Biochemist: The binder covers a helical stretch of a TIGR04076 family protein, the loop that follows it, and residues from both ends of the chain. The target sequence is MGKINYSIEIEIFKGSGCDHHRIGEKFNYPEDIGKICPWLLDSINSMVRVLQFGGILPWKYQNTEYEKELNTDGTTTEFVRCPDPTNSGIVAKIMRRKLAEPKEVCWS

The starting design, a 64-residue minibinder, is SYNFREVMREVLRELEKIKGMSQEDKATSIFRIAMRLKKEYGLSRFEFNVIMDIMFYIVFYLDN

In silico complex, binder last:
Amino acid sequence: MGKINYSIEIEIFKGSGCDHHRIGEKFNYPEDIGKICPWLLDSINSMVRVLQFGGILPWKYQNTEYEKELNTDGTTTEFVRCPDPTNSGIVAKIMRRKLAEPKEVCWS
Amino acid sequence: SYNFREVMREVLRELEKIKGMSQEDKATSIFRIAMRLKKEYGLSRFEFNVIMDIMFYIVFYLDN
Repeated sequence: MGKINYSIEIEIFKGSGCDHHRIGEKFNYPEDIGKICPWLLDSINSMVRVLQFGGILPWKYQNTEYEKELNTDGTTTEFVRCPDPTNSGIVAKIMRRKLAEPKEVCWS
Repeated sequence: SYNFREVMREVLRELEKIKGMSQEDKATSIFRIAMRLKKEYGLSRFEFNVIMDIMFYIVFYLDN
């Protein structure tokens, strides 16, 4: 059985016009999923799966505000846009940090 | 047509190739497989998310 080696924090990075979220709000995944806009979650879930198990997503976006941080302690960042096509659509920052104790995968 | 059945056959083939990898490399490889299959078969976002969930379930829950 695989182990979840990382905690995931979601921060609202951009999108000041969103009805659901305010820039600077932070959420723990999965504990705070009920507080996150379902539309945003549609963009996040598959990325978080990769990150939780220590995988690396391919994008680096060098020389932009979205440039990936990847530290030797396993901390890394990713950015994802909400599917909302308007100016109200948000960009979420996903922060991964290594857990002191891995968690068992819970599917049931 | 029935291309999703063929997609699942490809998923199972690809998962066999990654069995010997570290957990981290398996997670990275699952994403690469899903992205390639999405492009090759024109998968919807829903279908992409389904195969992602299936692959993580097989690899990290069933294969222990």

How do they meet?

Structural biologist: The binder's second and third helices lie against the target's V50 and F53, its loop from G54 to W59, and the nearby M1 and W107. All structures and outcomes here are computed, with a prediction rather than an assay judging each variant. Each is compared with the baseline, the best design so far.

Biochemist: Take F60H with Y61F in the third helix. The binder's F60 touches target G2 and F53, with a backbone hydrogen bond to G2, while Y61 lies against M1 and W107.

Structural biologist: The pair is predicted to bind worse, and its placement is uncertain. Histidine is smaller and more polar than phenylalanine, and Y61F removes a hydroxyl; either could be responsible.

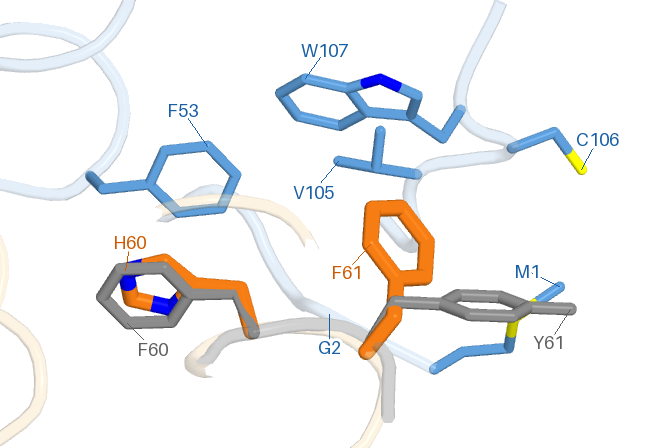
F60H and Y61F near target M1, G2, F53 and W107, with old side chains gray, new ones orange and target residues blue. Throughout, dashed lines are the polar contacts of just the one model drawn; the text follows the consensus of the predictions, so the two can differ.

Biochemist: What about D53E? That third-helix aspartate forms a salt bridge with target R49.

Structural biologist: It is predicted to be neutral. The longer glutamate keeps the bridge and binder F60 gains contact with target W107, but the baseline stays.

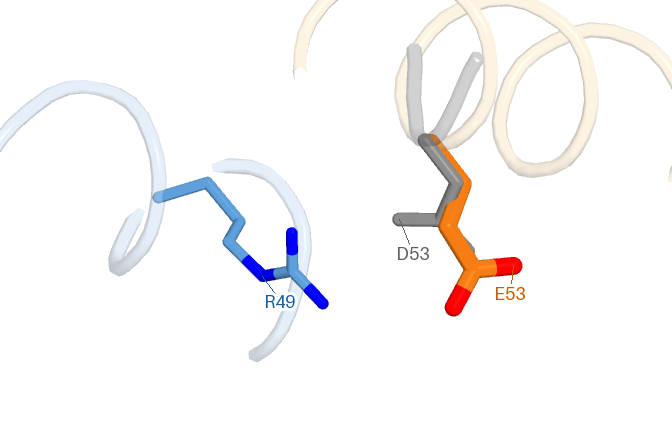
D53E beside target R49.

Biochemist: And T28D, in the second helix, where threonine hydrogen-bonds to the backbone of target I56?

Structural biologist: That variant is predicted to bind worse. Aspartate keeps the bond and also touches target G55, so the contacts don't explain it. Partly burying a charge may be costly.

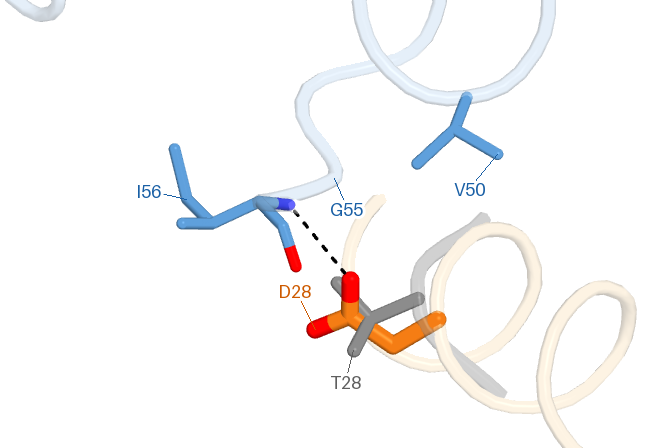
T28D with target V50, G55 and I56.

Biochemist: Earlier in that helix are Q23W and E24M. Q23 hydrogen-bonds to the target's K3 backbone and rests on F53; E24 touches G54.

Structural biologist: Together they are predicted to be strongly deleterious, leaving no reliable binding geometry. Tryptophan may be too bulky to replace glutamine's bond, though the methionine could also contribute.

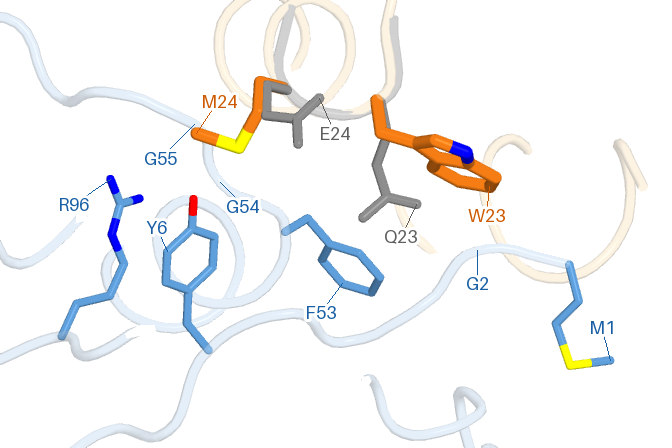
Q23W and E24M, laid onto the baseline's pose, near target G2, F53, G54 and G55.

Biochemist: How about F56I with F60W? The binder's F56 sits among target R49, V50, F53 and W107, and F60 meets G2 and F53.

Structural biologist: This variant is predicted to bind far worse and cannot be placed with confidence. Isoleucine may underfill one site, or tryptophan crowd the other.

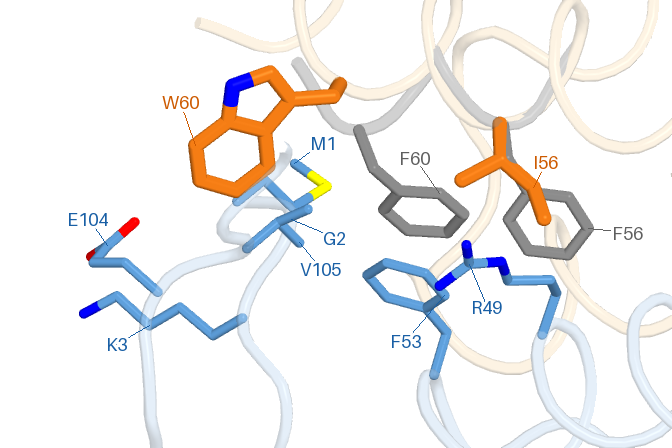
F56I and F60W near target G2, R49 and F53.

Biochemist: Suppose Q23N shortens the side chain reaching target K3 and F53, while Y57F alters the third-helix ring against W107.

Structural biologist: The combination is predicted to be deleterious. Asparagine loses the K3 bond and only grazes F53. Binder F57 still meets W107, but F56 loses that tryptophan and F60 loses its packing against G2. Shorter reach is a plausible cause, although neither swap is isolated.

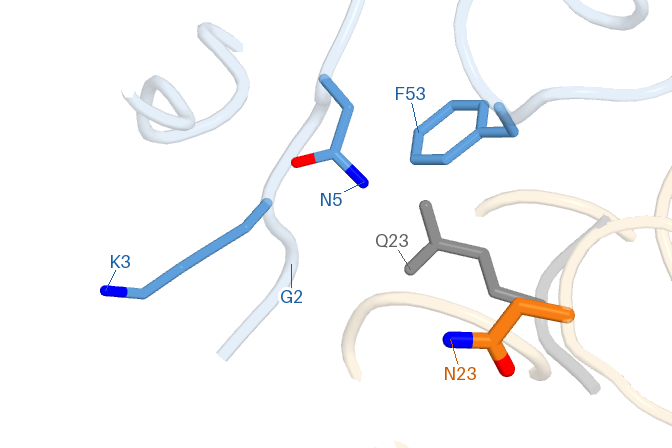
Q23N near target G2, K3, N5 and F53.

Biochemist: What does F31E do? This second-helix ring nestles against target V50, L57, P58 and W59.

Structural biologist: It is predicted to bind worse, with no dependable pose. That patch is hydrophobic and probably offers a carboxylate little in return for shedding its water.

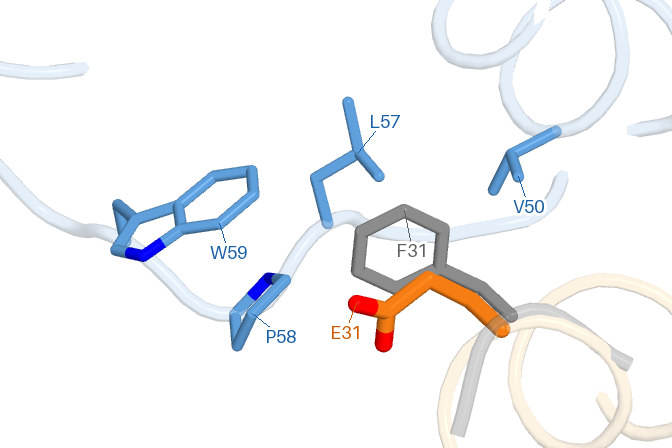
F31E with target V50, L57, P58 and W59.

Biochemist: Consider N49I with F60T. The binder's N49, in the third helix, brushes target D42 and S46, while F60 lies on G2 and F53.

Structural biologist: The variant is predicted to bind much worse, and its position is unresolved. Losing the ring may leave a gap, and isoleucine may suit polar neighbours poorly. Every variant replacing F60 so far fares worse, but each includes another swap.

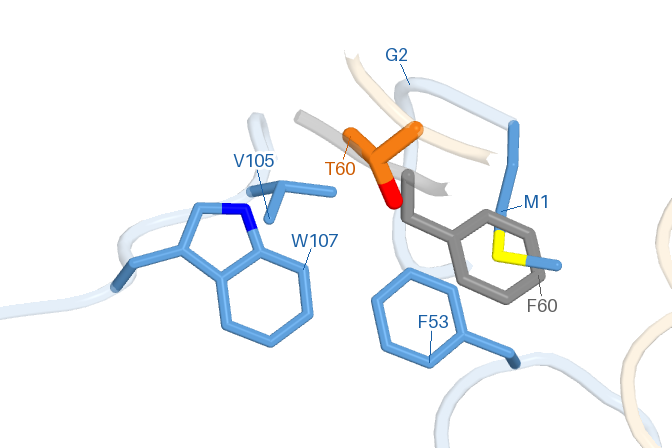
F60T near target M1, G2, F53 and W107.

Biochemist: And F46R with M52I, both in the third helix? The binder's F46 has no steady partner, and M52 touches target S46.

Structural biologist: These are predicted to bind better, and both enter the baseline. R46 lightly contacts target D42, I52 keeps the S46 contact, and F60 gains W107. A positive charge near the aspartate may help, as may a less flexible side chain at 52.

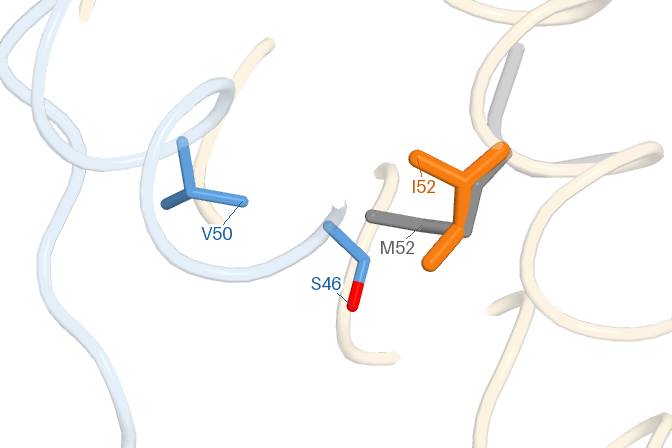
M52I beside target S46 and V50.

Biochemist: What of E6D, in the first helix, where the glutamate makes no lasting target contact?

Structural biologist: Predicted binding is about the same, so E6 stays. Aspartate keeps the charge and likewise finds no partner.

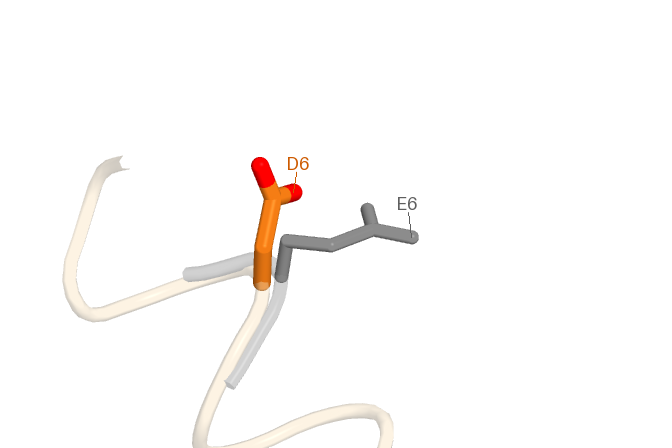
E6D, with no target residue close enough to draw.

Biochemist: M21K changes the loop before the second helix. That methionine also lacks a steady target contact.

Structural biologist: The swap is predicted to be beneficial and joins the baseline. Lysine has no steady contact either, so the contacts offer no explanation. It may simply suit a solvent-facing loop better.

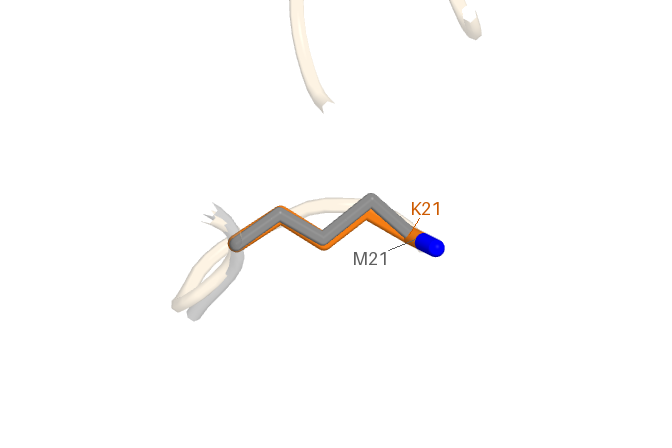
M21K, with no target residue close enough to draw.

Biochemist: Now Q23D with F31M. In this baseline, Q23 hydrogen-bonds to the backbones of target K3 and F53, and F31 covers V50, L57, P58 and W59.

Structural biologist: That pairing is predicted to bind far worse. Aspartate loses the bonds and hardly reaches F53, while methionine keeps V50 and L57 but gives up P58 and W59. Binder F60 regains its backbone bond to target G2, apparently too little to offset the lost reach and coverage.

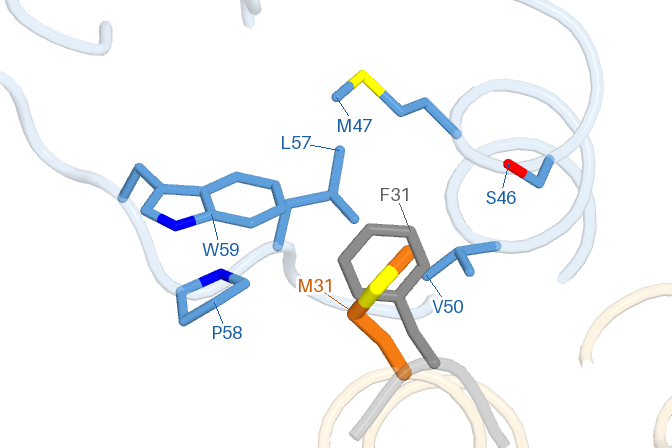
F31M with target V50, L57, P58 and W59.

Biochemist: What happens with R45Q and D63L, at opposite ends of the third helix? R45 leans on target D42 and P83, and D63 has no regular partner.

Structural biologist: They are predicted to bind better and are carried forward. Q45 hydrogen-bonds to the target's D42 backbone, and binder R46 now forms a salt bridge with D42. Removing the neighbouring arginine may let R46 settle there. L63 makes no steady contact, but an indirect contribution remains possible.

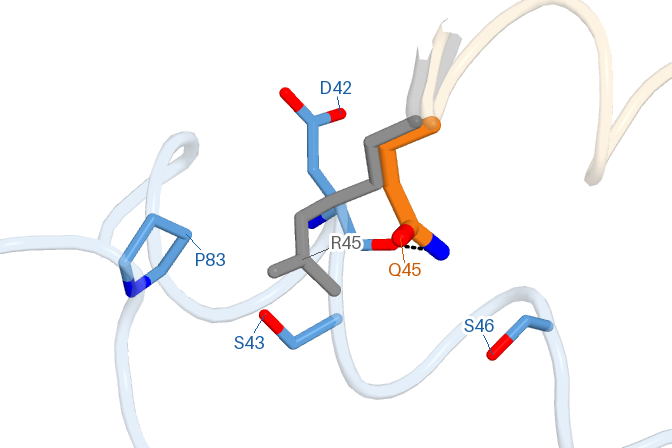
R45Q near target D42, S43, S46 and P83.

Biochemist: How do R32K and Y61V fare? R32, in the second helix, skims target P58, and Y61 rests against W107.

Structural biologist: They are predicted to be deleterious. K32 has no steady contact, while V61 still touches W107. Binder D53 regains a salt bridge with target R49, but binder A27, M35 and F60 lose target V50, P58 and W107, respectively. The smaller valine may support the surrounding packing less well.

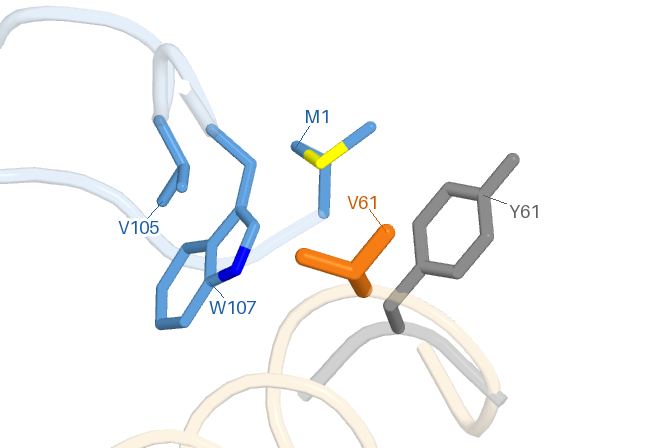
Y61V near target M1, V105 and W107.

Biochemist: Take K39R in the second helix together with D53E. Neither old residue holds a steady target contact in this baseline.

Structural biologist: The variant is predicted to be neutral and is not kept. R39 finds no partner, while E53 bridges to target R49. As before, glutamate there brings no clear gain, perhaps because water competes for the charges.

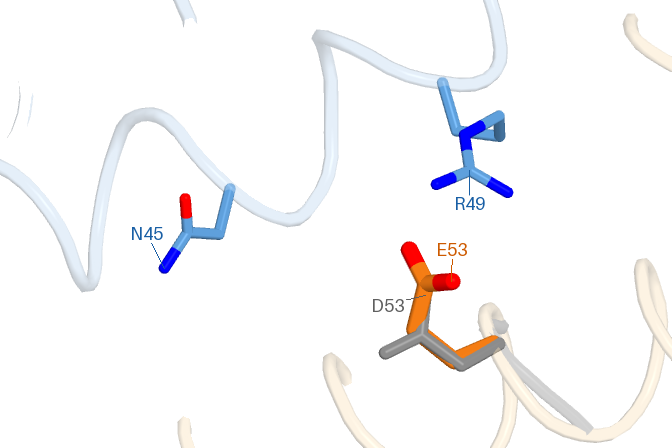
D53E near target N45 and R49.

Biochemist: And L15N with Y61V? L15, in the first helix, has no steady target contact, whereas Y61 meets W107.

Structural biologist: This one is predicted to bind worse. N15 finds no partner and V61 keeps W107. The binder regains the D53 bridge to R49 and the F60 backbone bond to G2, yet M35 again loses P58 and F60 loses W107. Those recurring losses point toward the valine, though replacing leucine could also weaken the binder's fold.

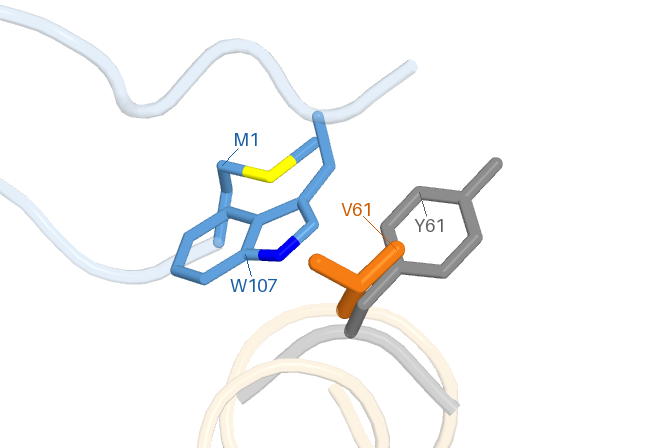
Y61V beside target M1 and W107.

Biochemist: Which design is best overall?

Structural biologist: The one carrying M21K, R45Q, F46R, M52I and D63L. It is predicted to bind far better than the start, with a confidently modelled interface. Its sequence is SYNFREVMREVLRELEKIKGKSQEDKATSIFRIAMRLKKEYGLSQREFNVIIDIMFYIVFYLLN

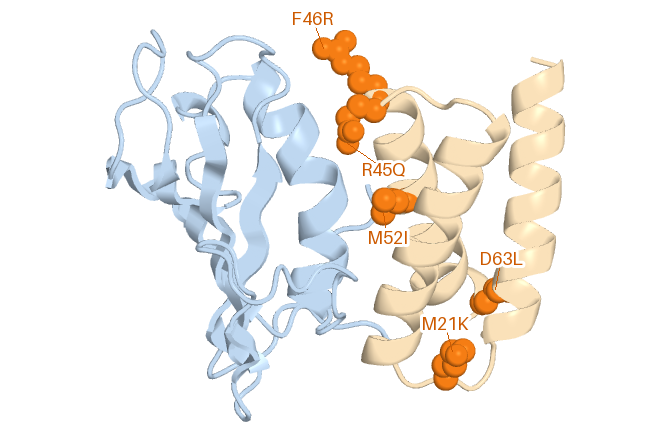
The final complex, with the target pale blue, the binder pale orange and side chains that differ from the start as orange spheres.

Biochemist: So what does this target want from a binder?

Structural biologist: The predictions favor aromatic rings over its hydrophobic surface: binder F31 on target V50, L57, P58 and W59, and binder F56, Y57, F60 and Y61 around target F53 and W107. Binder A27 and M35 extend that nonpolar cover, and I52 sits against target S46.

At the edges, they favor polar side chains with suitable reach: binder Q23 and T28 bonding to the target's backbone, and Q45, N49 and a positive R46 around target D42. Lysine is preferred over methionine at binder position 21, while either acid serves at 6 and 53.

They disfavor acids at binder positions 28 and 31. Shortening or enlarging Q23 and replacing F56, F60 or Y61 also look best avoided, although that evidence comes entirely from paired swaps.